Substitutions in an antibody Fv against a DUF910 family protein

The target is a DUF910 family protein from Bacilli: MKTVYDVRQLLKKYGTFVYTGDRIGDIELMEMEIDDLFSYKFIHQDDYTFAKLILRKERTRLSRREEKW

The starting Fv, numbered sequentially along each chain: VH: EVQLQQSGAELVRPGALVKLSCKASGFTSIFGVTHWVKQRPEQGLELIGWIPEVKGMTIYDPKFQDKASITADTSSNTAYLQLSSLTSEDTAVYYCARREQFRKYYWGQGTTLTVSS VL: DIKMTQSPSSMSASLGESVTITCKASRDISKKVSWYQQKPWKSPKTLIYYSYLLFDGVPSRFSGSGSGQDYSLTISSLESDDTATYYCLQSYKLLITFGSGTKLELK

In silico complex, binder last:
């Protein structure tokens, strides 16, 4: 698991599809759903850790781009 | 098209046992979480506990651990709340609330329980 | 256990005005707040989830905001149908908790 696309595919496997039109908002909703999947033991620690890191990195990248514009 | 249909009103005597039901329909998520919530007349909302329909884990608010038993039947998409040793303090409306994706809650119509001496 | 301090406990307002109801969490709950409307003898109806996202079919005159510990529900262009009790709910922890409610009455 290396990309936001991979996280979206994991979420899709569990029936979650996120498009709100707010790119940062979408990342936040995906983080929340990953937290829930881990809490309910649908995913293991490794998938949880990688997914959270990927999403946080993307959130930071998007926030920095908005500040420059 | 999603619905939570709760069982009918109950009038019971103190010390009795009652089992309330909540049937879910129209939900496509496989990991929905059914919560049971108590509301006494003119009072706020109190969590009793919850059960995920898929994993069978049950979590209780400590206040209700000796009062409530929450179960589910995944084949019928029905959650149950059993209340024991009923007293007048158990007179309330009992709601089921299903937590879905993004922590959105859908509410049943409620079941009125009256415990009358 | 996360305490949700909701205020005010009650309020009156006129048709067409705006009101704001607040909830303060005892710790950072990272926008895991939802808002509900409950009319007498009716079940709660979801208005807002994730602090600011509008639930399907809810009029846009309802809006939510906040982050960290401080959250609010704003109802603009008040209508008589808005007479109800409003609750916040935190879902940050598995044991969810509710605010004590705000009764809104139209003058």
């Amino acid at each position: 698991m290396k990309t936001v696309y991979d996280v979206r595919q994991l979420l899709k496997k569990y029936g979650t599809f996120v498009y709100t039109g707010d790119r940062i908002g979408d990342i936040e909703l995906m983080e929340m759903e990953i937290d829930d999947l881990f809490s309910y033991k649908f995913i293991h620690q490794d998938d949880y850790t990688f997914a959270k890191l990927i999403l946080r990195k993307e959130r930071t990248r998007l926030s920095r781009r908005e500040e420059k514009w | 098209e999603v619905q939570l249909q709760q069982s009918g009103a109950e009038l019971v005597r103190p010390g009795a046992l009652v089992k309330l039901s909540c049937k879910a329909s129209g939900f496509t998520s496989i990991f929905g979480v059914t919560h049971w919530v108590k509301q006494r007349p003119e009072q706020g909302l109190e969590l009793i506990g919850w059960i995920p329909e898929v994993k069978g884990m049950t979590i209780y608010d400590p206040k209700f651990q000796d009062k409530a038993s929450i179960t589910a039947d995944t084949s019928s998409n029905t959650a149950y709340l059993q209340l024991s040793s009923l007293t007048s303090e158990d007179t309330a409306v009992y709601y089921c609330a299903r937590r879905e994706q993004f922590r959105k809650y859908y509410w049943g119509q409620g079941t009125t329980l009256t415990v009358s001496s | 256990d996360i305490k949700m301090t909701q205020s005010p406990s009650s309020m009156s307002a006129s048709l067409g005005e705006s009101v704001t109801i607040t909830c303060k969490a005892s710790r950072d709950i990272s926008k895991k707040v939802s808002w509900y409307q409950q009319k007498p003898w009716k079940s709660p109806k979801t208005l807002i989830y994730y602090s600011y996202l509008l639930f399907d079919g809810v009029p846009s005159r309802f809006s939510g905001s906040g982050s960290g510990q401080d959250y609010s529900l704003t109802i603009s262009s008040l209508e008589s149908d808005d007479t109800a009790t409003y609750y916040c709910l935190q879902s940050y922890k598995l044991l969810i908790t509710f605010g004590s409610g705000t009764k809104l009455e139209l003058k």

All structures and outcomes here come from computation, not from experiment.

1. What is heavy-chain F102->L + light-chain Y50->N likely to do to binding? F102 lies against target T16, V18, L29 and M32, while Y50 covers target L29 and M32 and hydrogen-bonds to E28. The pair likely diminishes binding, so the starting design remains the parent. The variant cannot be placed reliably, but removing two rings from one largely hydrophobic patch plausibly leaves it poorly covered.

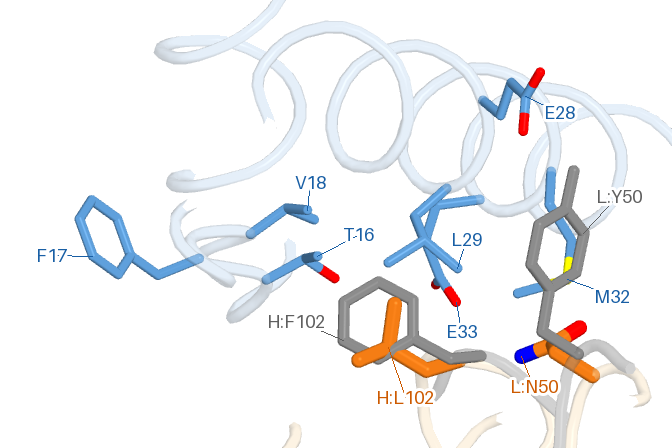
Heavy-chain F102->L + light-chain Y50->N, with old side chains gray, new ones orange, and target residues including V18, E28, L29 and M32 blue. Only one of the repeated predictions is pictured each time, with dashes for its possible hydrogen bonds; some don't hold up in repeat predictions, and the text doesn't count them.

2. Is there any binding penalty from heavy-chain Q101->N + F102->I + R103->I? Q101 hydrogen-bonds to target T16 and the G15 backbone, F102 covers the hydrophobic patch, and R103 touches target M32 and forms a salt bridge with D36. Yes, a penalty is predicted, and the parent stays. The new contacts are uncertain, though asparagine has less reach than glutamine and isoleucine cannot pair with an acid.

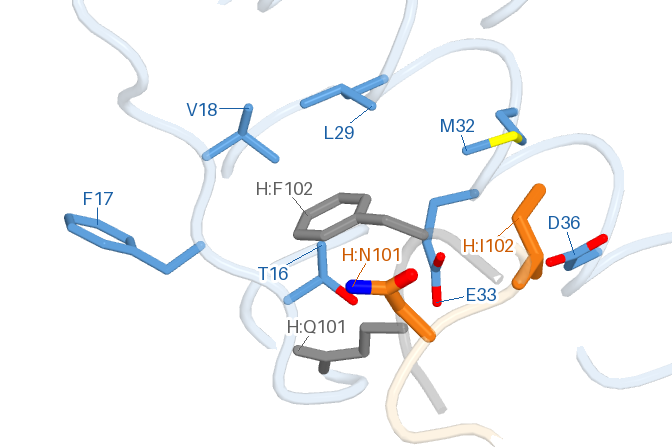
Heavy-chain Q101->N + F102->I, overlaid on the parent's pose, near target T16, V18, L29 and M32.

3. Is heavy-chain F31->Y + F102->M + light-chain Y50->W likely to harm binding? F31 sits among target Y14, E33, L37 and F42, while F102 and Y50 share target L29 and M32. Yes, it is likely harmful, and the variant is dropped. No dependable structure emerges to show why these fairly conservative substitutions fare poorly together.

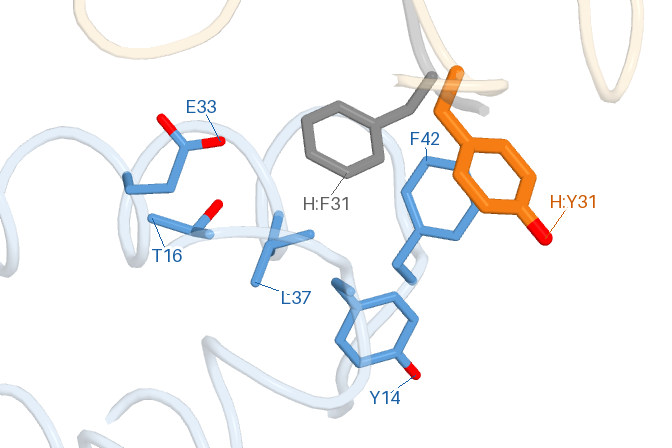
Heavy-chain F31->Y, overlaid on the parent's pose, near target Y14, E33, L37 and F42.

4. Does heavy-chain R103->L + light-chain L53->V compromise recognition of the target? R103 pairs with target D36 and touches M32, and L53 rests on target L29. Yes, predicted recognition suffers, and the parent is kept. The modelled placement is unreliable, but losing the salt bridge is a plausible cause shared with variant 2.

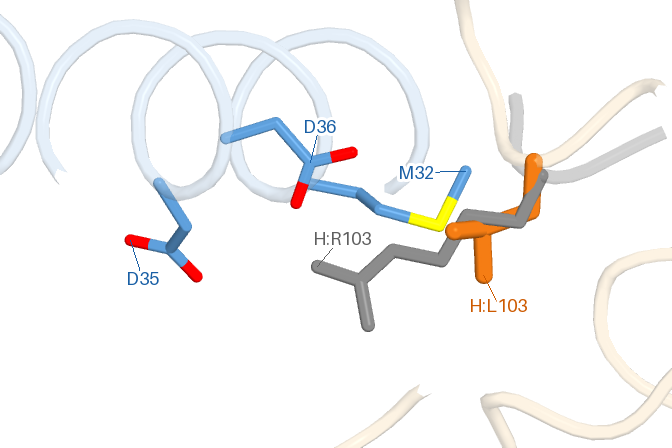
Heavy-chain R103->L beside target M32, D35 and D36.

5. Does heavy-chain K55->G + R99->H + light-chain L53->V improve complementarity at the interface? K55 touches target F42, R99 pairs with target D36 and hydrogen-bonds to Y40, and L53 meets target L29. Yes, predicted binding improves, and this variant becomes the parent. H99 both hydrogen-bonds to target Y40 and lies against it, while G55 and V53 make no steady contact. Heavy-chain R103 gains a hydrogen bond to target Y40 and heavy-chain M57 reaches target K41, although light-chain Y50 loses its bond to target E28. A closer fit around Y40 may outweigh the losses, but no substitution is isolated.

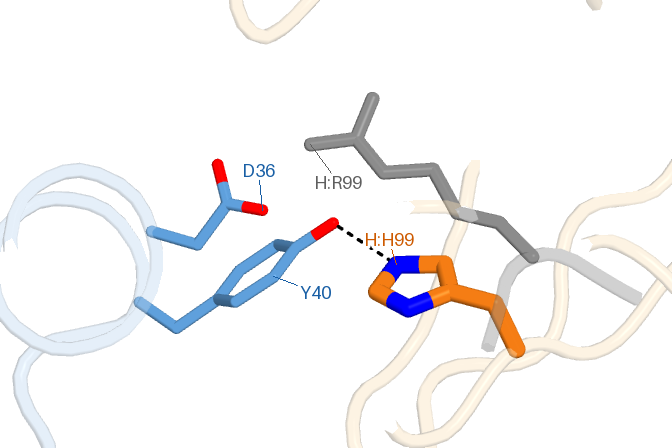
Heavy-chain R99->H beside target D36 and Y40.

6. What is the likely effect of heavy-chain M57->W + R103->M + light-chain L94->F? M57 touches target K41, R103 bonds with target D36 and Y40, and L94 meets target S39. Binding likely falls sharply, so the parent stands. The new arrangement is unresolved. With heavy-chain R99 already replaced, losing R103 may leave target D36 without a charged partner, and the added rings could cause crowding.

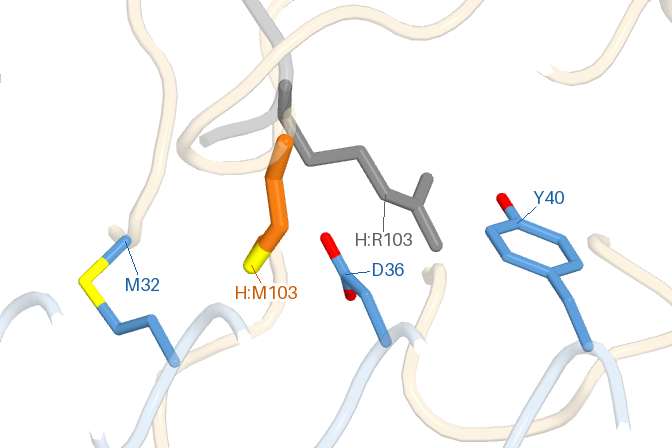
Heavy-chain R103->M beside target M32, D36 and Y40.

7. Does heavy-chain F102->L + light-chain L94->N carry any binding penalty? F102 contacts target T16, V18, L29, M32 and E33, and L94 touches target S39. None is predicted; the pair brings a gain and is carried forward. L102 keeps those contacts and the backbone hydrogen bond to target E33, N94 only grazes target S39, and heavy-chain P52 now meets target F42. Leucine apparently suffices for this patch, which casts suspicion on light-chain Y50->N in variant 1, although the parent differs.

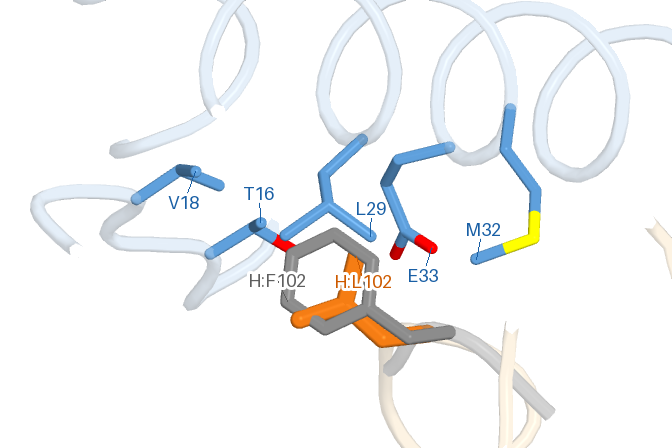
Heavy-chain F102->L among target T16, V18, L29, M32 and E33.

8. Is heavy-chain F31->G + light-chain Y52->W likely to be harmful? F31 lies against target Y14 and F42, whereas Y52 only brushes target D22, G25 and E28. Yes, it is likely very harmful, and the parent is unchanged. W52 settles against target D22 and G25, but G31 scarcely reaches target F42. Heavy-chain P52 also loses that residue, and heavy-chain R103 loses its hydrogen bond to target Y40. Removing the F31 side chain probably empties a hydrophobic site and loosens its surroundings.

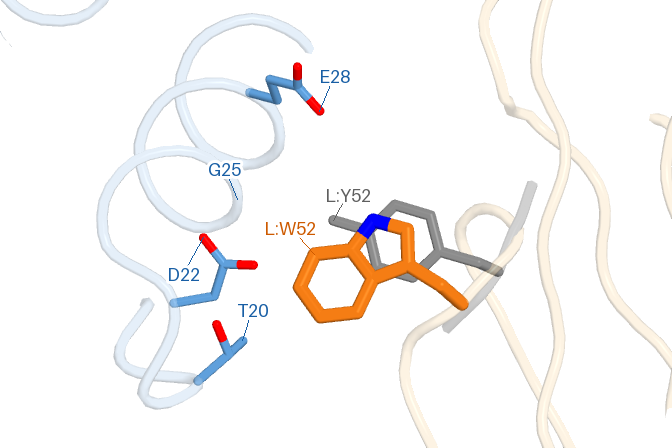
Light-chain Y52->W near target T20, D22, G25 and E28.

9. Is recognition compromised by heavy-chain Q101->L + L102->Y? Q101 rests on target G15 and T16, and L102 fills the patch around target V18, L29 and M32. Yes, computed recognition is severely compromised, and neither substitution is kept. Without a trustworthy pose, the reason is conjecture: leucine may suit the polar loop backbone poorly, or the tyrosine hydroxyl may be unwelcome where phenylalanine and leucine fit.

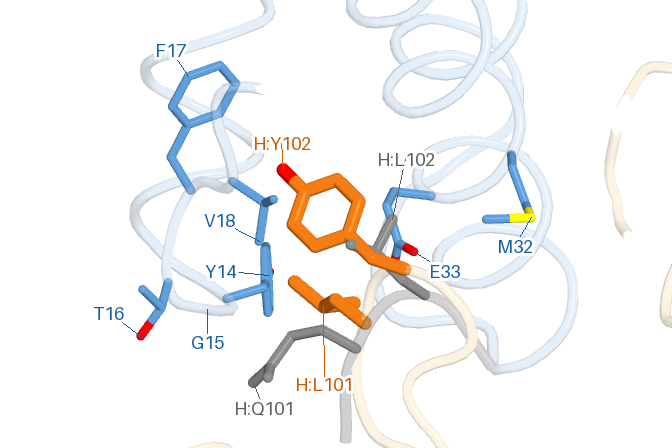
Heavy-chain Q101->L + L102->Y near target G15, T16, V18 and M32.

10. Does heavy-chain P52->L + light-chain K32->R improve the fit to the target? P52 touches target F42, while K32 lies on target M32 and forms a salt bridge with D35. Yes, modelled binding improves, making this the new parent. L52 spans target Y40 and F42. Heavy-chain F31 moves from target Y14 toward L37 and Y40, and heavy-chain I30 takes over Y14. R32 keeps the lysine's contacts, though it approaches the like-charged target K52. Fuller hydrophobic packing is a plausible explanation, but the two substitutions cannot be separated.

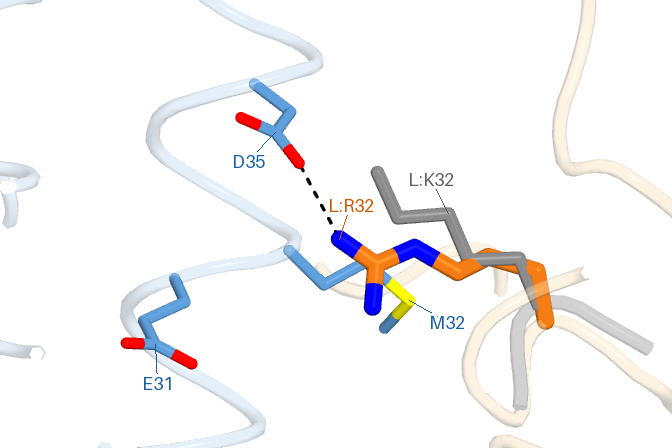
Light-chain K32->R beside target E31, M32 and D35.

11. How is heavy-chain F31->T + Q101->R + light-chain N94->F likely to affect binding? F31 contacts target L37, Y40 and F42, Q101 meets target G15 and T16, and N94 has no stable partner. Binding likely weakens, so the parent stays. T31 touches target Y14 and F42, R101 hydrogen-bonds to the target G15 backbone, and F94 reaches target S39 and Y40. These additions may not repay the loss of the F31 ring and of the hydrogen bond from heavy-chain H99 to target Y40.

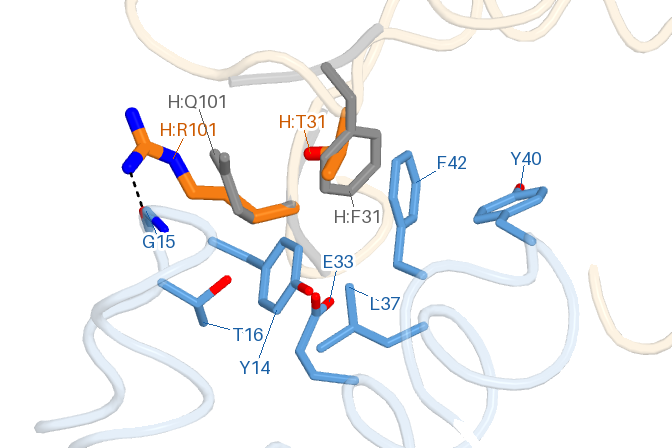
Heavy-chain F31->T + Q101->R near target Y14, G15, T16, L37 and F42.

12. Is there a binding cost to heavy-chain F31->T + V33->P? Both original residues touch target Y40, and F31 also meets target L37 and F42. Yes, a cost is expected, and the variant is set aside. P33 retains target Y40, while T31 exchanges it for target Y14, which heavy-chain I30 no longer touches. Threonine probably fills this site less fully, and proline may constrain the loop.

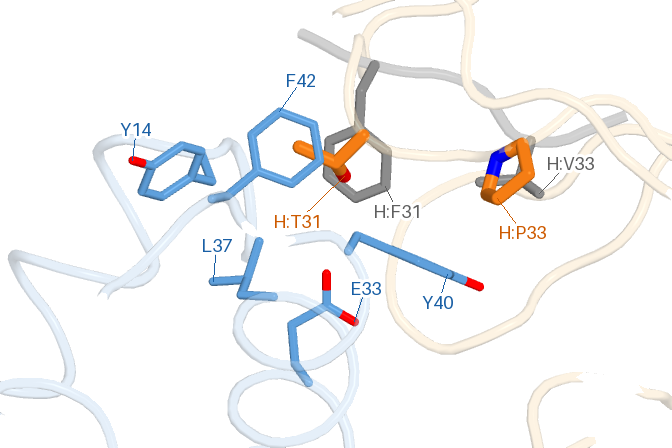
Heavy-chain F31->T + V33->P near target Y14, L37, Y40 and F42.

13. Is heavy-chain V54->L + Q101->R likely to hurt binding? V54 has no lasting target contact, and Q101 lies on target G15 and T16. Yes, it likely hurts, and the parent is retained. L54 just skims target F42, and R101 keeps the glutamine's contacts. Heavy-chain F31 leaves target L37 and Y40 for Y14, which heavy-chain I30 loses. Undoing the packing gained in variant 10 may explain the decline.

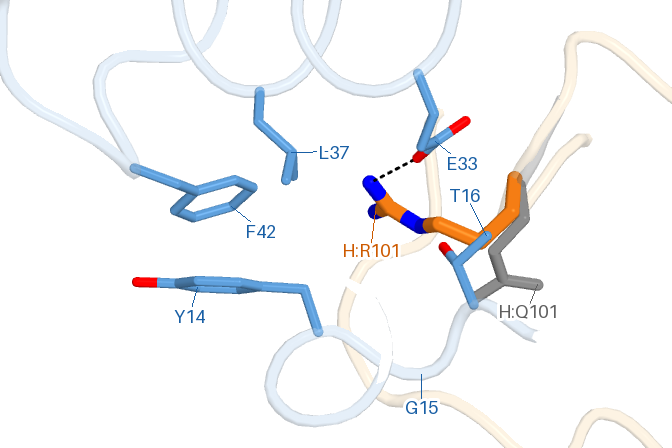
Heavy-chain Q101->R near target Y14, G15, T16 and E33.

14. Does heavy-chain V54->L + light-chain N94->F impair recognition? Neither original residue touches the target consistently. Yes, predicted recognition is impaired, and the parent stands. L54 reaches target F42, F94 meets target S39, and heavy-chain I30, F31 and R103 also gain contacts, so the contacts do not explain the result.

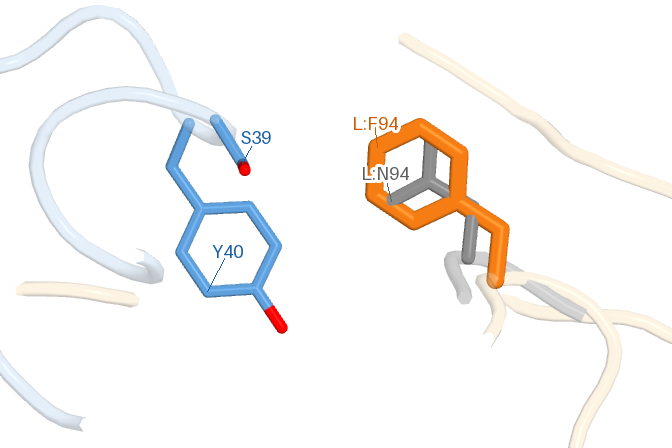
Light-chain N94->F beside target S39 and Y40.

15. Does heavy-chain V33->I + Q101->T + light-chain Y52->K make the interface more complementary? V33 touches target Y40, Q101 covers target G15 and T16, and Y52 grazes target D22, G25 and E28. No, computed binding worsens, and the parent stays. I33 keeps its contact and the new lysine forms a salt bridge with target D22, but T101 misses target G15 and heavy-chain H99 loses target Y40 altogether. A peripheral charge pair probably cannot offset those losses.

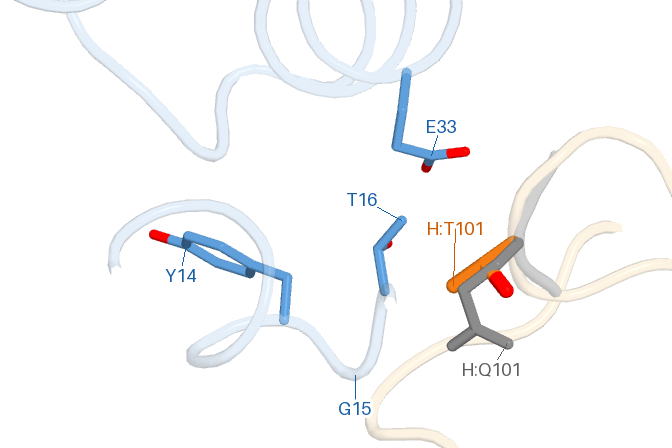
Heavy-chain Q101->T near target Y14, G15, T16 and E33.

16. What is heavy-chain F31->T + E53->P likely to do to binding? F31 nestles against target L37, Y40 and F42, while E53 has no regular target contact. The pair likely diminishes binding greatly and is not kept. T31 retains the same neighbours and P53 gains none, but heavy-chain H99 loses target Y40 and heavy-chain L102 loses target T16. These distant losses suggest a shift across the interface, perhaps from the smaller side chain or the stiffer loop.

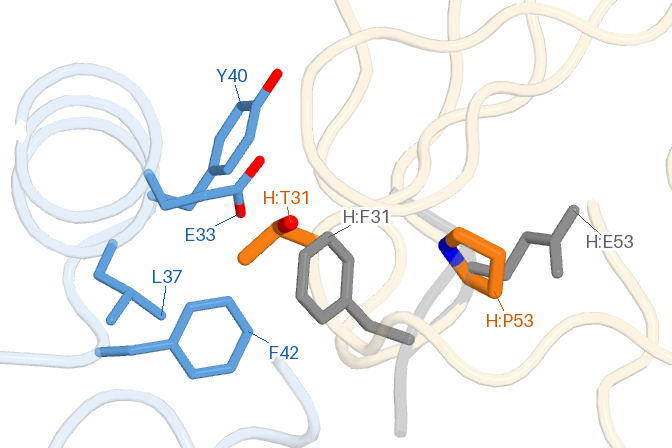
Heavy-chain F31->T + E53->P, with the parent overlaid on the variant's pose, near target L37, Y40 and F42.

The best design overall is variant 10: VH: EVQLQQSGAELVRPGALVKLSCKASGFTSIFGVTHWVKQRPEQGLELIGWILEVGGMTIYDPKFQDKASITADTSSNTAYLQLSSLTSEDTAVYYCARHEQLRKYYWGQGTTLTVSS VL: DIKMTQSPSSMSASLGESVTITCKASRDISKRVSWYQQKPWKSPKTLIYYSYVLFDGVPSRFSGSGSGQDYSLTISSLESDDTATYYCLQSYKNLITFGSGTKLELK

It carries heavy-chain P52->L + K55->G + R99->H + F102->L and light-chain K32->R + L53->V + L94->N. It is predicted to bind far better than the starting design, with moderate confidence in the modelled interface.

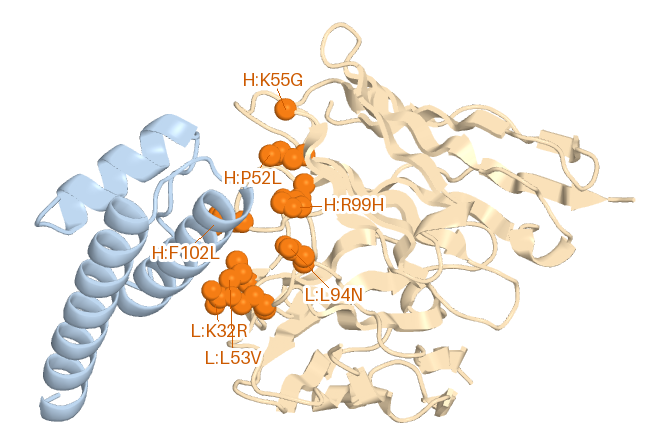
The final complex, with the target pale blue, the binder pale orange and side chains that differ from the start as orange spheres.

The predictions favor a binder that encloses target L37, Y40 and F42 with hydrophobic side chains: heavy-chain F31, V33, W50, L52 and M57, with heavy-chain H99 hydrogen-bonding to Y40. For the patch around target V18, L29 and M32, they favor leucine or phenylalanine at heavy-chain 102 alongside light-chain Y50. The target's acidic helix residues suit positive partners, with D36 meeting heavy-chain R103, D35 light-chain R32, and E28 light-chain K31. Heavy-chain Q101 suits the loop at target G15 and T16.

Because substitutions come in groups, the warnings rest on recurring patterns. The predictions disfavor every variant that replaces heavy-chain F31, Q101 or R103 or light-chain Y50, as well as those with leucine at heavy-chain 54 or phenylalanine at light-chain 94. They favor preserving the packing and hydrogen bonds around target Y40 over adding contacts at the rim.